# Fitting a minibinder to a Flavobacterium GLPGLI protein

The surface this binder covers is mostly loops, mixing greasy and polar side chains beside a short stretch of helix. It belongs to a GLPGLI family protein from Flavobacterium.

Target sequence: MKRDLFFVFLLFIGFNLYAQKSGIEFFYVEKFKNSNPGCRYCFDLETAKLSSVPILNEEDIKNFNWKKQQIILTKKGEHEFTDLKIPLPGLPVVITLNGRKIYGLWFWNQFSSFGCDRVYTYPAVDFKIKFGLPASYTFGKDPRFDEKLRKYVVSKYNQSKNGTK

Starting binder, 77 residues in three helices: HKMSKKAFLVFLKIFKGFLKFVESYINGGDYTLLDFAKLVKEELKKNNLSEEDREFIEEFFSDMVSEFLRWYRRRNR

Predicted starting complex, target first:
């Protein structure tokens, strides 16, 4: 009995260590509601239904340059996009930090002539996260500069506040 | 999809650009995917094609690039 409780305790400790914070992840949005009829690409973040498995996790990210708002993928991360089809109107995605939804964005097809009035990026090209396509075509406030996300990114990737490295 | 004669000529010009991209990608050249995507956008804008022809060409080359990258990356494992 005491040995059984000790073993269960060790499994519980091991489970908690394994369930450590997940860091930065990107999830496909399976269902969403347009949060504002005047906004073509807005969706309600709180009610957005995310995929059960992220399309990118922190192991796929080699660097996140905060000043440039640019993600550099690992080789593994680049292969994750080999099979991902991004439609011409864009693919809805949410960036999370340790399971907390930070903001919604759109993975964009580099050949699309459609505009995007919210956050978008070309993950297959340079993964620079931008607001408005073209830059003058925007709705609402730019959500990219979340302070908790910034602190995490600067710390994890050892960057100065100006993002020169 | 039935493409206009004008759209088909634009398609062929863009296809030459695609081959340039493929060659550059394999050989480490300076012609990037971004350069090819810009060519596609410029040619489609310049020629004022129907929305149907434009979207067909956009989707076609999106698929071609995806298939090429999938093939190339699997070979470099």
């Amino acid at each position: 009995m005491k040995r059984d409780l000790f073993f269960v305790f060790l499994l519980f400790i091991g489970f908690n260590l394994y369930a450590q914070k997940s860091g930065i992840e990107f999830f496909y949005v399976e269902k969403f509601k347009n949060s504002n009829p005047g906004c073509r690409y807005c969706f309600d973040l709180e009610t957005a239904k995310l995929s059960s498995v992220p399309i990118l996790n922190e192991e796929d990210i080699k660097n996140f340059n905060w000043k440039k708002q640019q993600i550099i993928l690992t080789k593994k991360g680049e292969h994750e996009f080999t099979d991902l089809k991004i439609p011409l109107p864009g693919l809805p995605v949410v960036i999370t930090l340790n399971g907390r939804k930070i903001y919604g964005l759109w993975f964009w097809n580099q050949f699309s002539s459609f505009g995007c009035d919210r956050v978008y990026t070309y993950p297959a090209v340079d993964f620079k996260i931008k607001f408005g396509l073209p830059a003058s075509y925007t709705f609402g406030k730019d959500p990219r500069f979340d302070e908790k996300l910034r602190k995490y990114v600067v710390s994890k990737y050892n960057q100065s506040k100006n993002g020169t490295k | 999809h039935k493409m206009s004669k004008k759209a088909f000529l634009v398609f062929l010009k863009i296809f030459k650009g695609f081959l340039k991209f493929v060659e550059s990608y394999i050989n480490g050249g300076d012609y990037t995917l971004l350069d090819f995507a810009k060519l596609v956008k410029e040619e489609l804008k310049k020629n004022n094609l129907s929305e149907e022809d434009r979207e067909f060409i956009e989707e076609f080359f999106s698929d071609m690039v995806s298939e090429f990258l999938r093939w190339y990356r699997r070979r470099n494992r």

Every structure here, and every gain, loss or tie, is a computational estimate rather than a measurement. Each variant is made from the running best, and its substitutions carry forward only if it improves on that design. Residues are the binder's unless marked as the target's.

## 1. K20->F/K41->H

Problem: What does replacing lysines in helices 1 and 2, K20->F/K41->H, do?

Solution: Predicted affinity is higher, and both substitutions stay. K41 only grazes the target, whereas H41 hydrogen-bonds to the backbone of target Q110 and leans against target F111. Position 20 makes no steady contact, though neither substitution is tested alone.

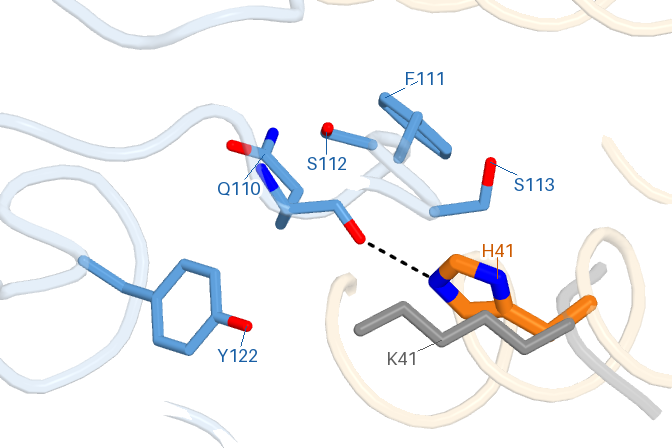
K41->H near target Q110, F111 and Y122, with the old side chain gray, the new one orange and target residues blue. Dashes in these pictures mark polar contacts in a single prediction; the description keeps to bonds found in a majority of the models.

## 2. E55->K/R77->K

Problem: Does E55->K/R77->K, in helix 3 and the tail, help?

Solution: It is predicted to impair binding. Position 55 reverses charge and moves from target L88 to target F114, while E59 loses its salt bridge to target K85. The tail's faint contacts also disappear.

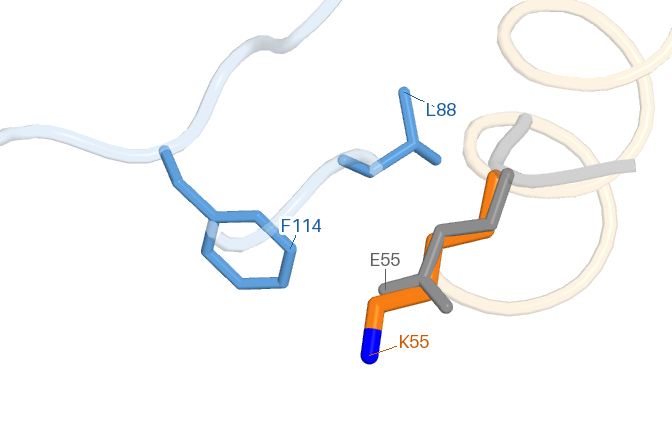
E55->K beside target L88 and F114.

## 3. H41->T/N76->T

Problem: How do two threonines, H41->T/N76->T, fare?

Solution: This is a poorer predicted binder, with no reliable placement on the target. N76 has no steady contact to lose, so threonine's inability to match histidine's reach toward target Q110 and F111 is a plausible cause.

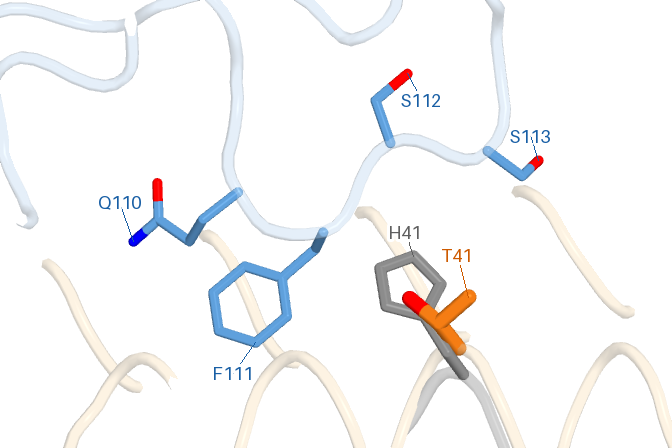
H41->T near target Q110 and F111.

## 4. R54->Q/E58->R

Problem: What if R54->Q/E58->R rearranges the charges on helix 3?

Solution: Predicted affinity is about the same. Both positions lose hydrogen bonds to target S113, and E59 loses its salt bridge. R58 bonds to the backbone of target F111, perhaps compensating.

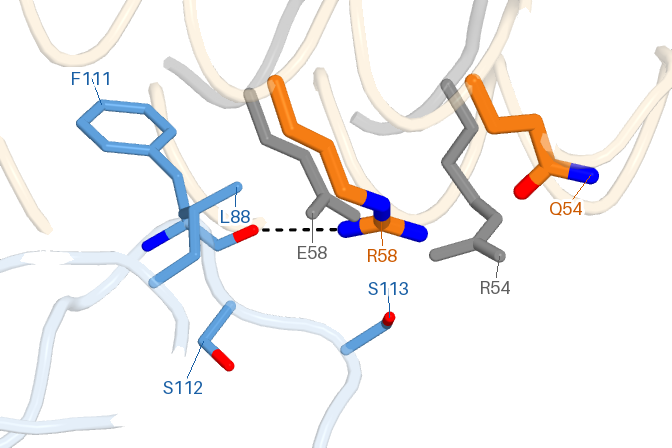
R54->Q/E58->R beside target L88, F111 and S113.

## 5. A37->W/E58->V

Problem: How does the interface respond to the greasier pair A37->W/E58->V?

Solution: Predicted affinity is far lower, and the binding arrangement becomes uncertain. Tryptophan may be too bulky where A37, in helix 2, meets target Q110 and F111. Valine also cannot reproduce glutamate's hydrogen bond to target S113.

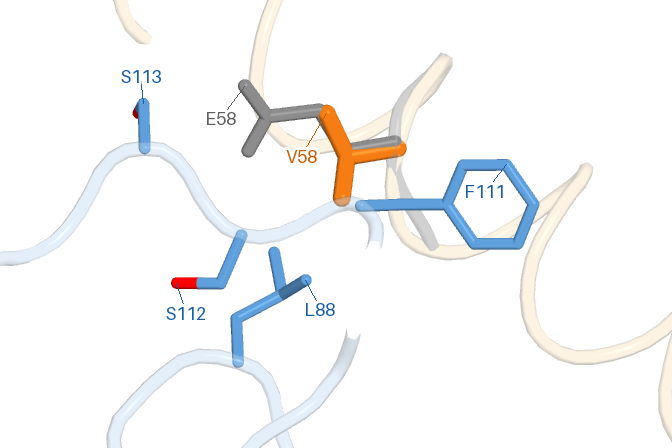
E58->V, overlaid on the earlier design's pose, near target L88, F111 and S113.

## 6. E55->F/E59->D

Problem: Do a ring and a shorter acid, E55->F/E59->D, matter?

Solution: Predicted binding is essentially unchanged. F55 trades target L88 for target F114, while D59 touches target L88 but lacks the salt bridge to target K85. These exchanges may cancel.

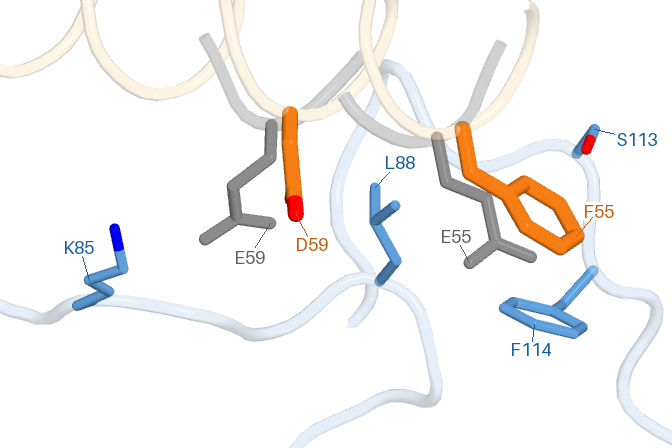
E55->F/E59->D near target K85, L88 and F114.

## 7. S66->H/R73->K

Problem: What does S66->H/R73->K do farther along helix 3?

Solution: It is predicted to improve binding and becomes the running best. Where S66 has no steady contact, H66 meets target D83 and K85 and hydrogen-bonds to the backbone of target T82. Position 73 shifts its hydrogen bond from the backbone of target E78 to that of target H79 and gains a salt bridge to target D83. Together these apparently outweigh contacts lost by E55 and E59.

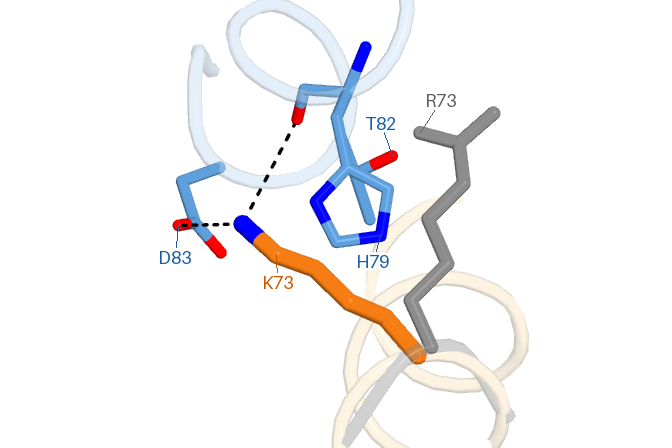
R73->K near target H79, T82 and D83, with the old binder overlaid on the new pose.

## 8. L33->I/K73->L

Problem: Is L33->I/K73->L, in helices 2 and 3, useful?

Solution: Predicted affinity is lower. I33 adds contact with target Q110, but uncharged L73 cannot keep the salt bridge to target D83. That loss may outweigh the new contacts, including those of L34 and R74.

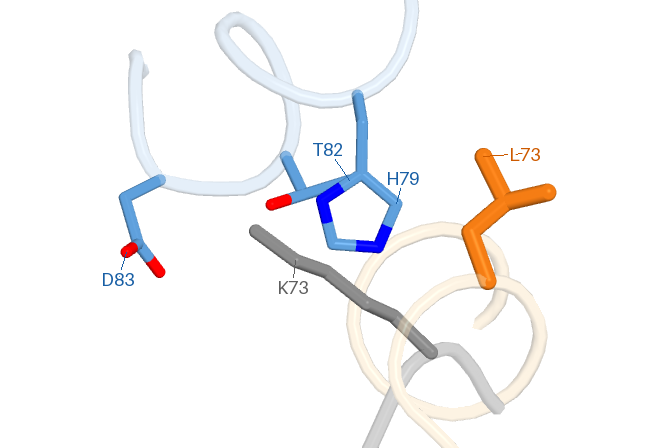
K73->L beside target H79, T82 and D83.

## 9. E59->Q/R77->Q

Problem: What comes of neutralizing two charges with E59->Q/R77->Q?

Solution: The variant is a better predicted binder, so both glutamines stay. E59 by now only skims target K85 and L88, whereas Q59 settles against that leucine. Q77 brushes target H79, and L34 regains contact with target V125.

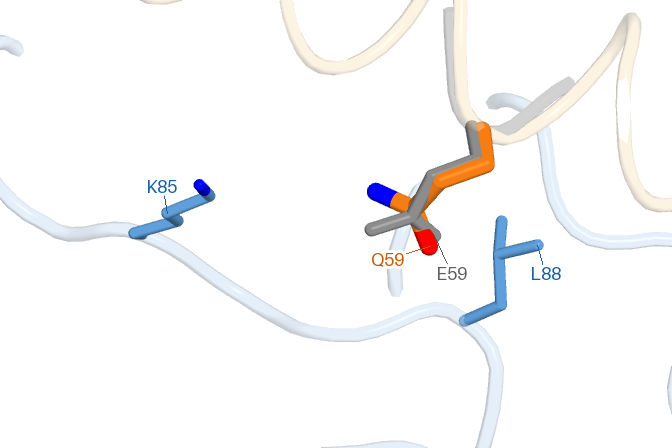
E59->Q near target K85 and L88.

## 10. A37->V/E55->L

Problem: Does the target suit the added carbon of A37->V/E55->L?

Solution: Predicted affinity is higher, and both carry forward. V37 keeps alanine's contacts with target Q110 and F111, perhaps filling the space better. L55 rests against target F114, which E55 hardly reaches, although L33 leaves target F111.

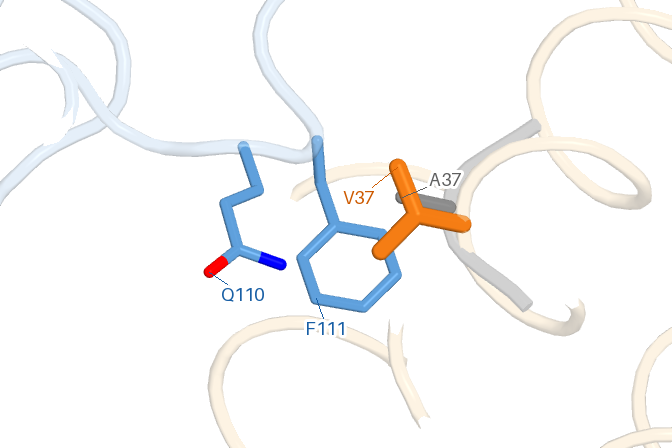
A37->V beside target Q110 and F111.

## 11. L55->I/R70->N

Problem: What changes with L55->I/R70->N in helix 3?

Solution: Predicted affinity holds roughly level. I55 still meets target F114. N70 replaces arginine's packing against target T82 and salt bridge to target D83 with a hydrogen bond to the backbone of target T82, suggesting this bridge is replaceable.

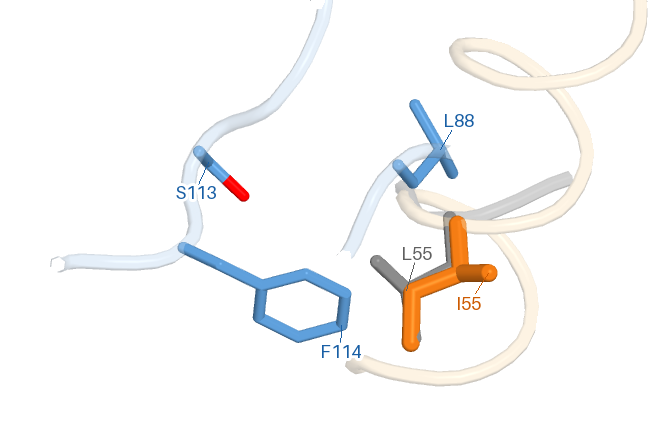
L55->I near target L88, S113 and F114.

## 12. R54->Y/R70->A

Problem: What happens when R54->Y/R70->A replaces two arginines?

Solution: It is predicted to impair binding greatly. Y54 touches target S113 without arginine's hydrogen bond, and A70 loses target T82 and D83. Contacts also shift or vanish at L34, H41 and E58, so the disturbance may extend across the interface.

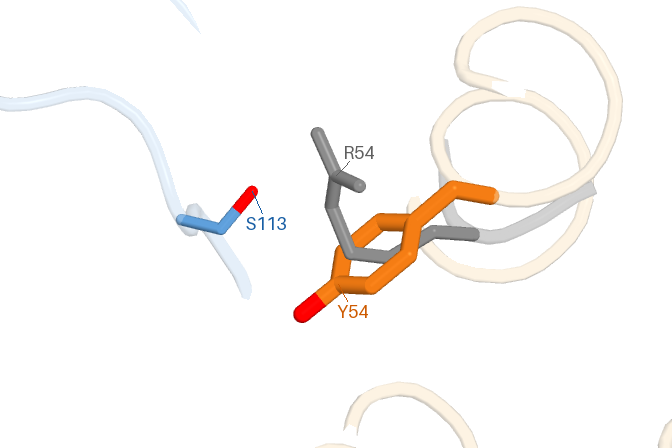
R54->Y beside target S113.

## 13. V40->A/V65->I

Problem: How does resizing valines in helices 2 and 3, V40->A/V65->I, turn out?

Solution: The result is a poorer predicted binder. Both positions touch target F111 before and after, so the contacts alone do not explain the decline.

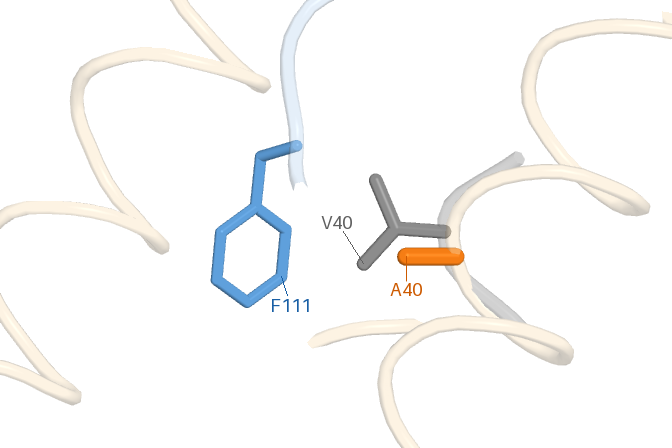
V40->A beside target F111.

## 14. F15->L/E58->R

Problem: What is the effect of F15->L/E58->R?

Solution: The pair is predicted to improve binding and is kept. Position 58 exchanges hydrogen bonds to target S113 for one to the backbone of target F111, still lying against target L88. H66 gains a bond to the backbone of target D83, while L55 and K73 lose some packing. Position 15, in helix 1, makes no steady contact. Unlike variant 4, this one retains R54, but other differences prevent assigning credit.

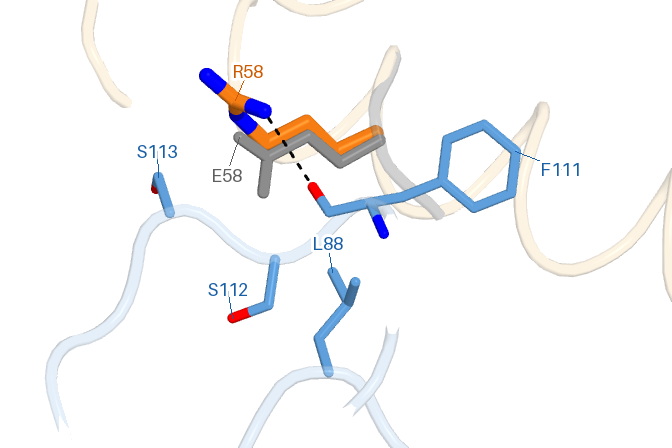
E58->R near target L88, F111 and S113.

## 15. L34->W/K73->N

Problem: Where does L34->W/K73->N lead?

Solution: Predicted affinity is much lower. W34, in helix 2, keeps target V125 and adds target Q110, but N73 loses target H79 and the salt bridge to target D83. R74 picks up that bridge, apparently without compensating, and H66 loses its backbone bond.

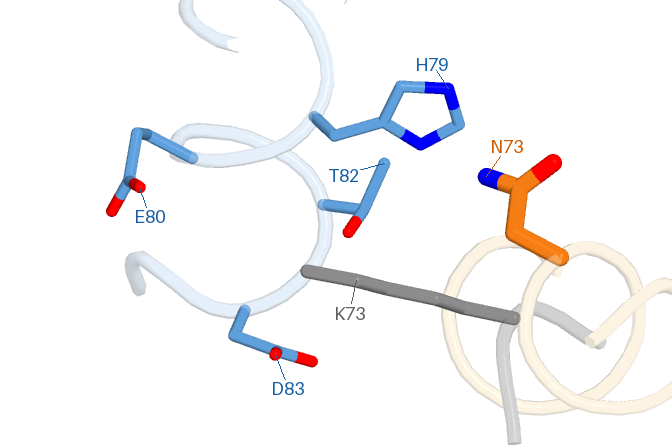
K73->N near target H79, T82 and D83.

## 16. L34->V/R58->K

Problem: Are the chemically similar residues of L34->V/R58->K interchangeable?

Solution: This is a far poorer predicted binder. Shorter V34 loses target V125. K58 keeps the charge but hydrogen-bonds to target S113 instead of the backbone of target F111, and H66 again loses its bond. Reach and geometry seem to matter, despite contacts gained elsewhere.

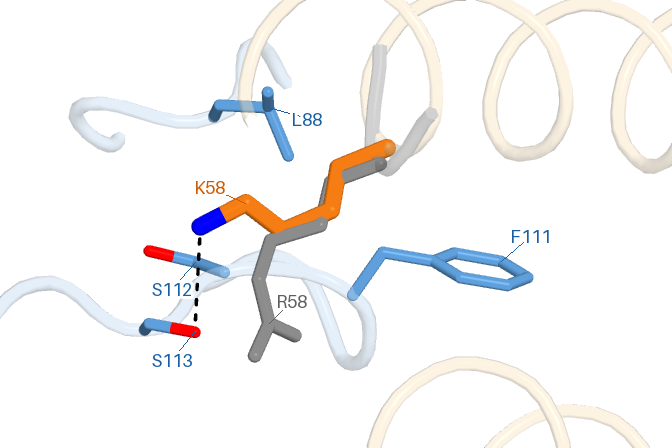
R58->K beside target L88, F111 and S113.

## 17. D63->E/Q77->K

Problem: What about D63->E/Q77->K, at the interface's edge?

Solution: Predicted affinity is lower. Faint contacts with target K85 and H79 vanish. The cost may be indirect, since L34 leaves target V125 and H66 loses its bond to target D83.

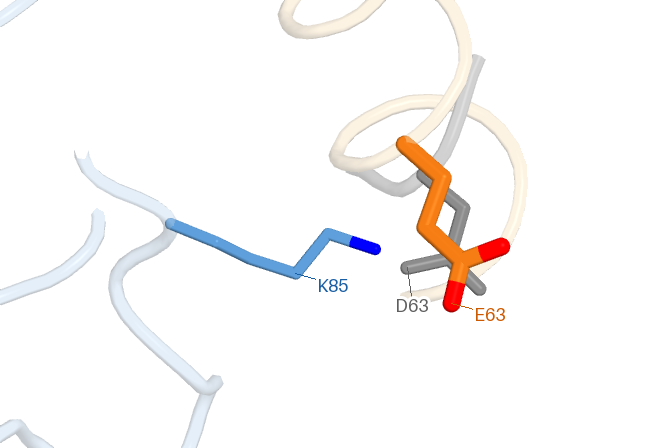
D63->E near target K85.

## 18. L55->E/R58->E

Problem: What does restoring two original glutamates, L55->E/R58->E, do?

Solution: The reversion is predicted to impair binding. E55 meets target F114, and E58 recovers its bonds to target S113. However, the backbone bonds to target F111 and D83 disappear, as does L34's contact with target V125.

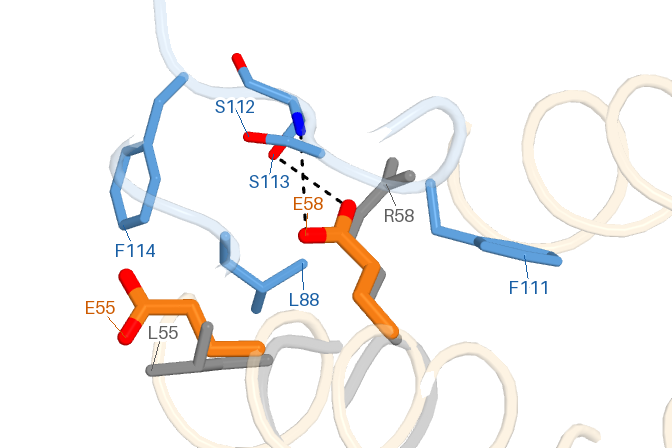
L55->E/R58->E near target L88, F111, S113 and F114.

## What this target wants

The overall best is variant 14, a far better predicted binder than the start, with a confidently modelled interface. It carries F15->L/K20->F/A37->V/K41->H/E55->L/E58->R/E59->Q/S66->H/R73->K/R77->Q.

Final sequence: HKMSKKAFLVFLKILKGFLFFVESYINGGDYTLLDFVKLVHEELKKNNLSEEDRLFIRQFFSDMVHEFLRWYKRRNQ

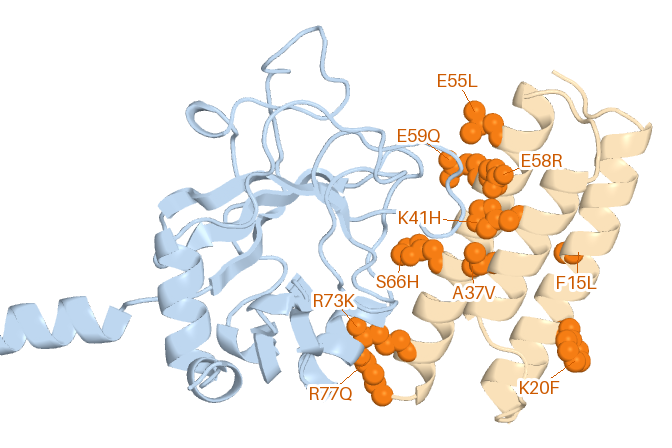
The final complex, with the target pale blue, the binder pale orange and side chains that differ from the start as orange spheres.

Because substitutions come in pairs, preferences at single positions are inferences. The predictions favor surrounding target F111 with hydrophobic F36, V37, V40 and V65, with L34 reaching target V125 and R58 and Q59 lying against target L88.

Around this core they favor well-placed polar groups. H41, R58, H66 and K73 hydrogen-bond to the target backbone at Q110, F111, D83 and H79, respectively, which suits a loop-rich surface with backbone groups available. S62 bonds to target N109, and K73 supplies a positive charge for target D83.

The predictions disfavor variants with great bulk at 37, shorter side chains at 34, 40 or 41, valine or lysine at 58, a neutral residue at 73, or tyrosine at 54 combined with alanine at 70.